# Pairing with the edge strand of a HicB-like antitoxin

A glycine marks this site, sitting where a loop runs into an exposed β-strand, with a helix alongside. The target is a bacterial HicB-like antitoxin domain-containing protein, and the binder is a 94-residue minibinder. Every structure and outcome here reflects a computational model's reading of the interface, and none is measured.

Target sequence: MKYAVVIEKGKNSYGAYVPDLPGCVAVSDTAEEVQRLIREAIGLHIEGLKEEGLPVPEPVTHCEYVSPGRRTATRRARARKKALA

Starting binder: SETRRAVVKTKDYTLTLEVVDRVAVVILRPADKGKQRDTAIFKFKDGERETIPSDLPGEGEFIVELVVKDGVVTVTITLPDGKKITVPLEIPPQ

In silico complex, binder last:
């Protein structure tokens, strides 16, 4: 079972959070350290939920890198086609 | 290595702080089990202040400041309601 993790770079630090585990975070000076700490935080967070009899959210978040969409010639072609009609 | 622990309990939540070396674990357990539980781990440099995000509705952020002087670690936690808690902890010798 794997949870998606988001790592953010700040001015002087890195932060990590887990979209499917609200409140589970880590902060450190480097990306390497924050990656290690967020794994520990996930374990502690889940353990704490179980100890209190609370549900453990399932990992349902997927993250992707996407490029911005390009403007296409289809809009111009559609407008020309309508004018000919 | 030795763990230093402090617990702060209010009517609205329990806050647990554990420190090993320069790594702090902060656990917020709301009294209302319908509210979000927080788990934050962070590494401090001397004299630095770190903010722990709080997802409680209408709550501000926790501010945790760790200062090491003469083998004594002082942790100041500013709660979301603005109250401050100061906990002196000793870091074990290496």
């Amino acid at each position: 079972m794997k949870y998606a993790v988001v790592i953010e770079k700040g001015k002087n630090s890195y932060g990590a959070y887990v979209p499917d585990l609200p409140g589970c975070v880590a902060v450190s000076d480097t990306a390497e350290e924050v990656q290690r700490l967020i794994r520990e935080a996930i374990g502690l967070h889940i353990e704490g939920l179980k100890e209190e009899g609370l549900p453990v959210p399932e990992p349902v978040t997927h993250c992707e890198y996407v490029s911005p969409g390009r403007r296409t010639a289809t809009r111009r072609a559609r407008a020309r086609k309508k004018a000919l009609a | 290595s030795e763990t230093r622990r402090a617990v702060v309990k209010t009517k609205d939540y329990t806050l647990t702080l554990e420190v090993v070396d320069r790594v702090a674990v902060v656990i917020l357990r709301p009294a209302d089990k319908g509210k979000q539980r927080d788990t934050a781990i962070f590494k401090f440099k001397d004299g630095e202040r770190e903010t722990i995000p709080s997802d409680l509705p209408g709550e501000g952020e926790f501010i945790v400041e760790l200062v090491v002087k003469d083998g004594v670690v002082t942790v100041t936690i500013t709660l979301p309601d603005g109250k401050k808690i100061t906990v002196p902890l000793e870091i074990p010798p290496q």

That glycine is the target's G23. The binder's fourth strand runs past it, with T39, I41 and K43 making backbone hydrogen bonds along target G23, V25 and V27. Toward one end, binder R29 and R37 form salt bridges with target E52; at the other, binder K45 pairs with target D29. Each candidate changes the incumbent, the best binder so far, and is judged against it.

## The paired strand and its flanking loops

Q36L/K45H is predicted to be severely damaging. Binder Q36 originally rests against target P22 and G23, and K45 supplies a charge that histidine would largely lack. The model cannot place the candidate reliably, so there are no new contacts to read, and the comparison cannot separate the changes.

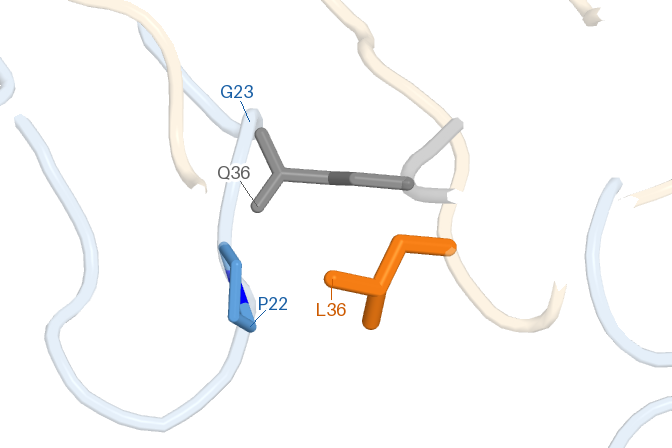
Q36L beside target P22 and G23, with the old side chain gray, the new one orange and target residues blue. Only one of the repeated predictions is pictured each time, with dashes for its possible hydrogen bonds; the description keeps to bonds found in a majority of the models.

K33N/E50F is less likely to bind, by the model. In the incumbent, binder K33 only grazes target E52 and L54, and binder E50 grazes target V27. Such light contacts do not explain why the candidate has no dependable pose.

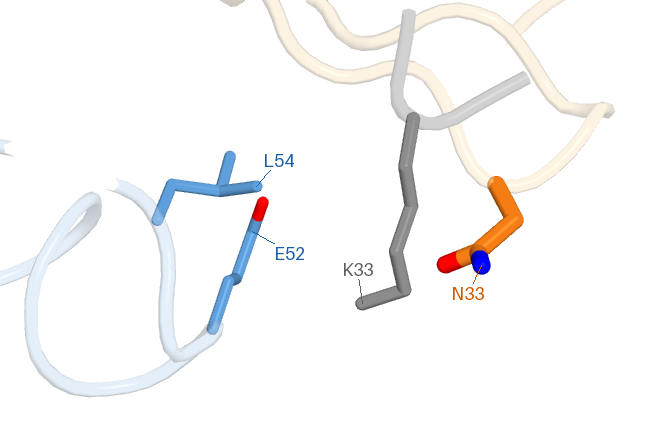
K33N with target E52 and L54.

T39N/I41Y is predicted to diminish binding sharply, and its placement is again uncertain. Besides pairing backbones, binder T39 hydrogen-bonds to target H45, while I41 nestles against L37, E40 and A41 on the target helix. Both are β-branched residues suited to a strand. Asparagine may weaken that strand, and tyrosine may be too large for the space.

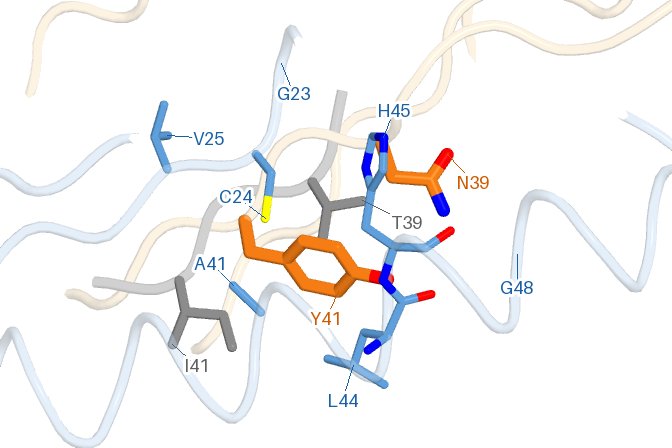
T39N/I41Y laid onto the incumbent's pose, with target G23, C24, V25, A41, L44, H45 and G48.

D38I/I52T is predicted to boost binding greatly, and becomes the incumbent. Binder D38 lies against target G23, which the isoleucine only brushes. Binder I52 has no consistent partner, whereas T52 meets target V25. Elsewhere, binder K33 gains a hydrogen bond to the backbone of target E52, R37 loses its salt bridge, and Q36 leaves target G23. Removing a charge from the strand pairing may help, as may the new packing, but neither change is tested alone.

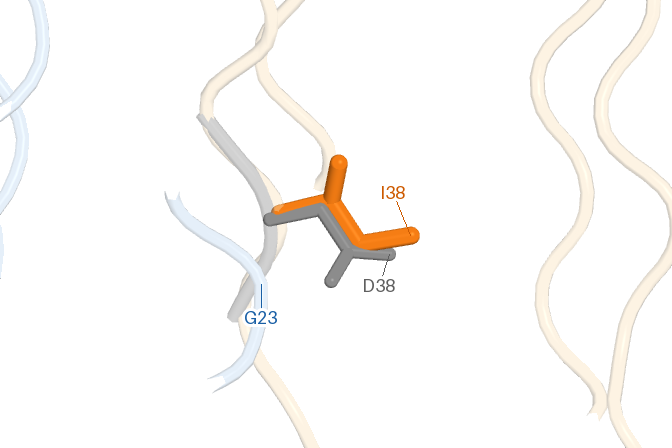
D38I next to target G23.

With R29N/I38K, the model finds binding far less likely. Binder N29 keeps a hydrogen bond to target E52 in place of the salt bridge, and K38 settles against target G23. Binder T39, L56 and P57 lose their respective contacts with target A41, V25 and Y17. A charge at position 38 is a plausible culprit, though the changes are confounded.

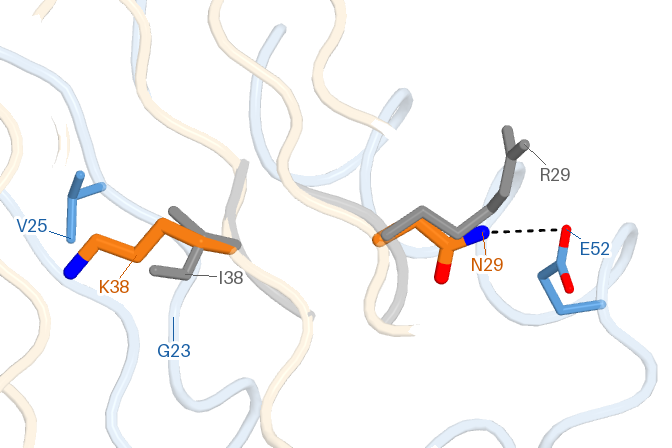
R29N/I38K with target G23, V25 and E52.

## Around target D29 and along the helix

E50K is predicted to be advantageous and is carried forward. On the binder's fifth strand, E50 hydrogen-bonds to target S13 and touches V27. Lysine gives up that bond, keeps V27, and adds packing against target S28 and a salt bridge with D29. Charge complementarity probably explains the gain, although binder E48 now also sits near that aspartate.

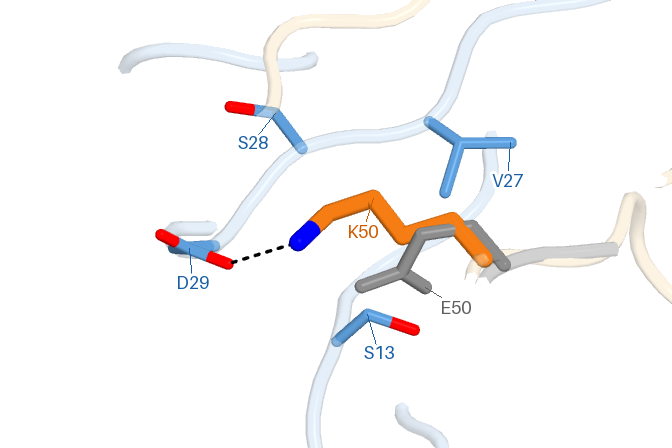
E50K among target S13, V27, S28 and D29.

I41Q diminishes predicted binding. The backbone bonds to target V25 and V27 survive, but the side chain keeps only L37 on the target helix, losing E40 and A41. A new contact between binder V25 and target L44 does not compensate. This spot appears to prefer a compact hydrophobic group to a flexible amide.

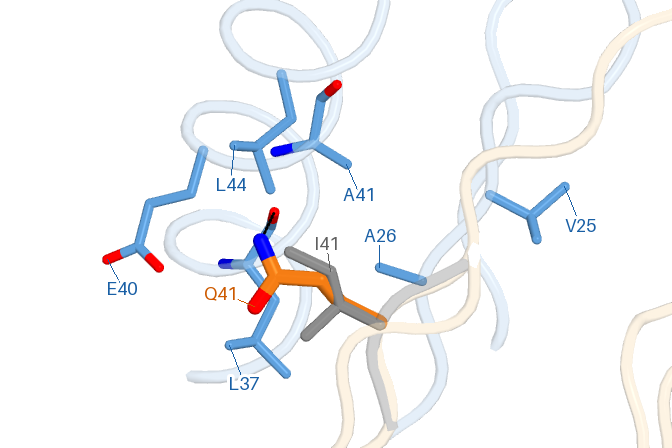
I41Q with target V25, A26, L37, E40, A41 and L44.

K33E/E48Q is predicted to be tolerated, with no advantage, so the incumbent stays. Binder E33 still touches target L54 but loses the bond to the E52 backbone. Binder Q48 replaces a like-charge approach to target D29 with a hydrogen bond. The effects may cancel, or both may be small.

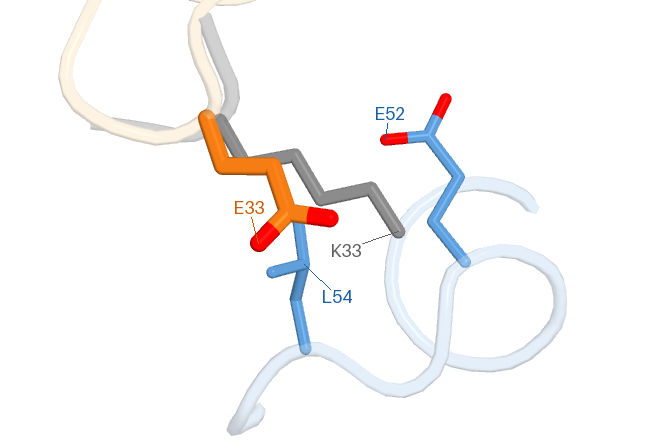
K33E beside target E52 and L54.

R29L/L56M leaves predicted binding about level and is not kept. Binder L29 loses the salt bridge and scarcely reaches target E52, while M56 holds target V25 but releases Y17. Binder K33 loses its hydrogen bond too, and F62 leaves target G23. New contacts from binder R37 to target L49 and binder D55 to target Y17 may make up the difference.

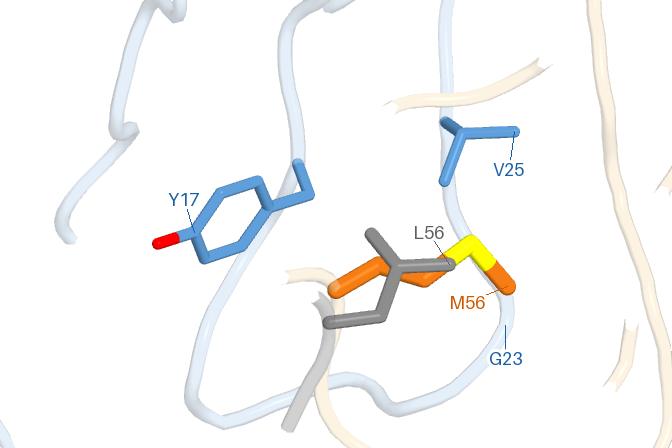
L56M with target Y17, G23 and V25.

## The glycine loop and the far end of the strand

Q36L alone makes binding much less likely, by the model. In this incumbent, binder Q36 rests on target P22 and hydrogen-bonds to its backbone. Leucine finds no lasting contact, the pose shifts, and distant binder K50 comes off target S28. This suggests that Q36L could account for much of the damage in Q36L/K45H.

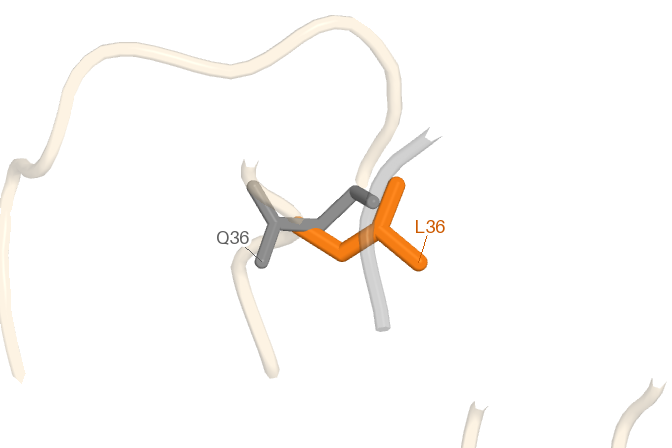
Q36L with the old binder laid onto the new pose, where no target residue is near enough to draw.

For K50L the prediction is essentially unchanged, and lysine stays. Leucine retains target V27 while giving up S28 and the D29 salt bridge. That qualifies the reading of E50K: its benefit may come more from removing a glutamate near an acidic target residue than from forming an ion pair.

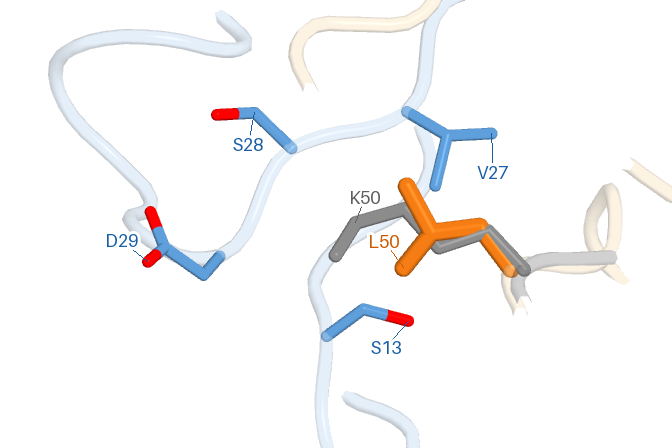
K50L with target S13, V27, S28 and D29.

I38H is predicted to be damaging. Histidine makes fuller contact with target G23 than isoleucine does, and binder V25 gains target L44, but binder F62 loses its hold on the glycine. The polar ring may disturb neighbouring packing that isoleucine supports.

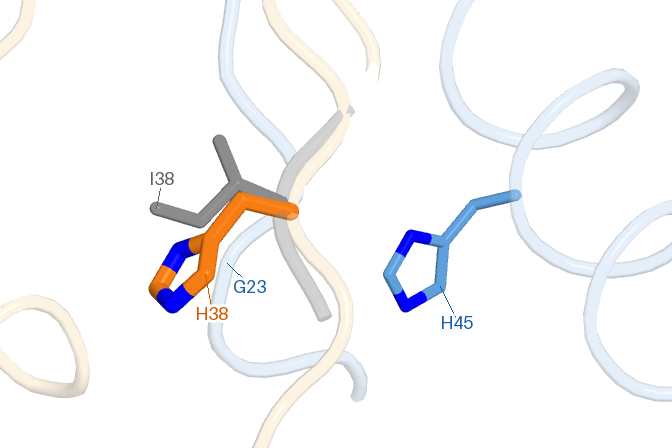
I38H near target G23 and H45.

Q36M/T51V is about as likely to bind as the incumbent, by the model, and is set aside. Binder M36 lacks the hydrogen bond but lies against target P22 and G23. Position 51 skims target V27 either way, and binder F62 gains target V25. Unless T51V compensates, the lost bond cannot alone explain Q36L; a long side chain without leucine's early branch may be what fits.

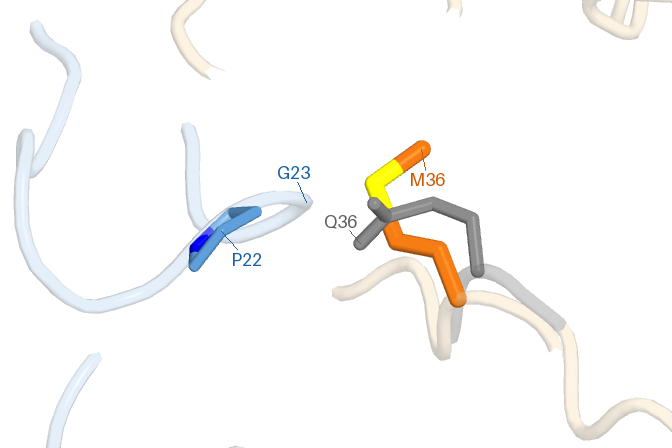
Q36M beside target P22 and G23.

## The rim of the interface

R37P/K50L is predicted to be tolerated, without displacing the incumbent. Binder P37 keeps target H45 but loses G48 and the E52 salt bridge, and L50 again holds only target V27. Binder K43 comes away from target S28. Binder R29 loses packing against target E52 and gains a salt bridge with E51, which may cushion the losses.

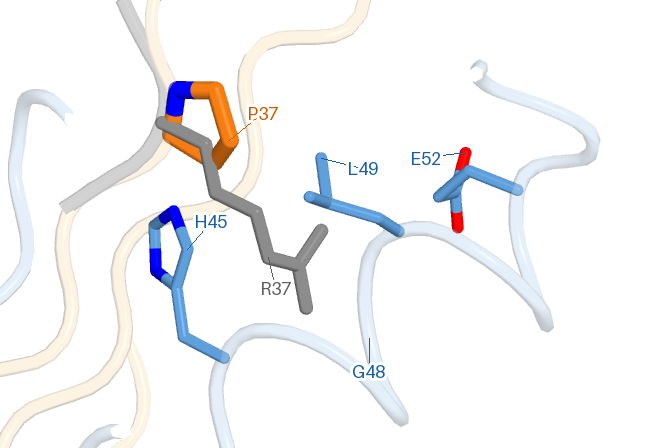
R37P with target H45, G48, L49 and E52.

I38G/P53A is expected to diminish binding. Binder position 38 remains in marginal contact with target G23, while position 53 trades target G15 and Y17 for V25. Other contacts rearrange: binder R37 moves from target H45 to L49, and T51 replaces K50 against target V27. Both changes add backbone freedom, which may loosen the strand and loop.

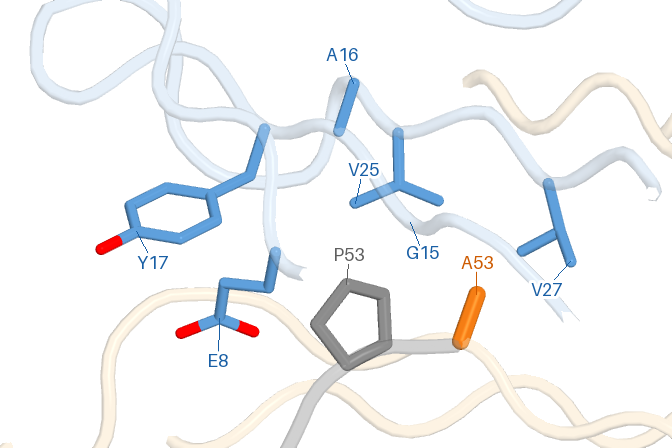
P53A among target E8, G15, A16, Y17, V25 and V27.

R29M is neutral for predicted binding, and arginine is retained. Methionine gives up the salt bridge and only brushes target E52. That ion pair therefore looks dispensable, which points toward I38K as the likelier problem in R29N/I38K.

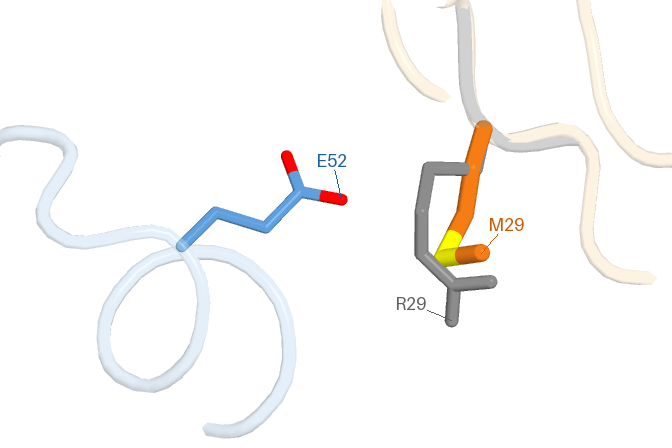
R29M next to target E52.

K45L also makes little difference to modelled binding and is not adopted. Its salt bridge with target D29 dwindles to a glancing touch, perhaps cheaply because binder K50 can pair with the same aspartate.

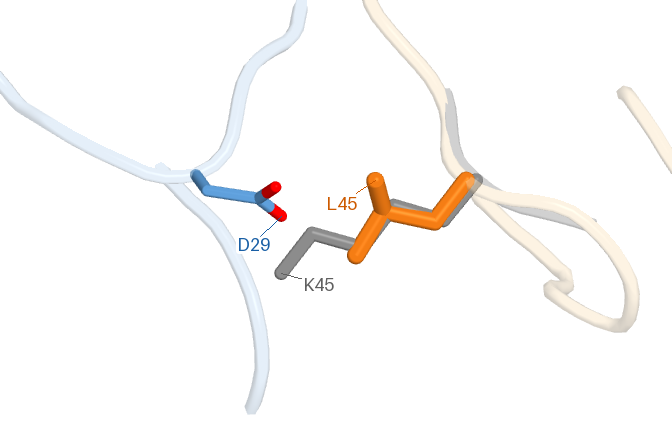
K45L next to target D29.

## What the target wants

The best design overall carries D38I/E50K/I52T and is far more likely to bind than the start, by the model, with a confidently predicted interface.

Its sequence: SETRRAVVKTKDYTLTLEVVDRVAVVILRPADKGKQRITAIFKFKDGERKTTPSDLPGEGEFIVELVVKDGVVTVTITLPDGKKITVPLEIPPQ

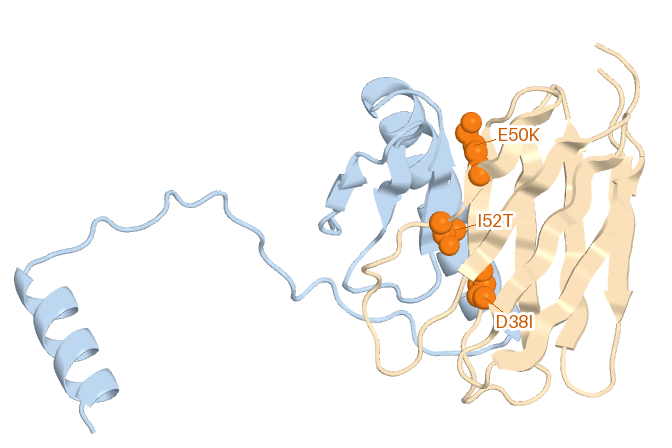
The whole complex, target pale blue and binder pale orange, with the side chains that differ from the start as orange spheres.

The predictions favor a binder strand paired with target G23, V25 and V27, with threonine at binder position 39 facing target H45 and a compact hydrophobe at 41 against the helix. They favor isoleucine at 38, where histidine does worse and charged residues or glycine appear only in poorer designs that also differ elsewhere. Binder position 36 suits glutamine, or apparently methionine, against target P22. In the best design, the binder loop bearing T52, P53, L56 and P57 covers target V25 and Y17.

Near target D29, the predictions prefer lysine or leucine to glutamate at binder position 50. The salt bridges from binder positions 29, 37, 45 and 50 each appear replaceable. The changes to avoid are leucine at 36, glutamine at 41, and the combinations T39N/I41Y, K33N/E50F, R29N/I38K and I38G/P53A.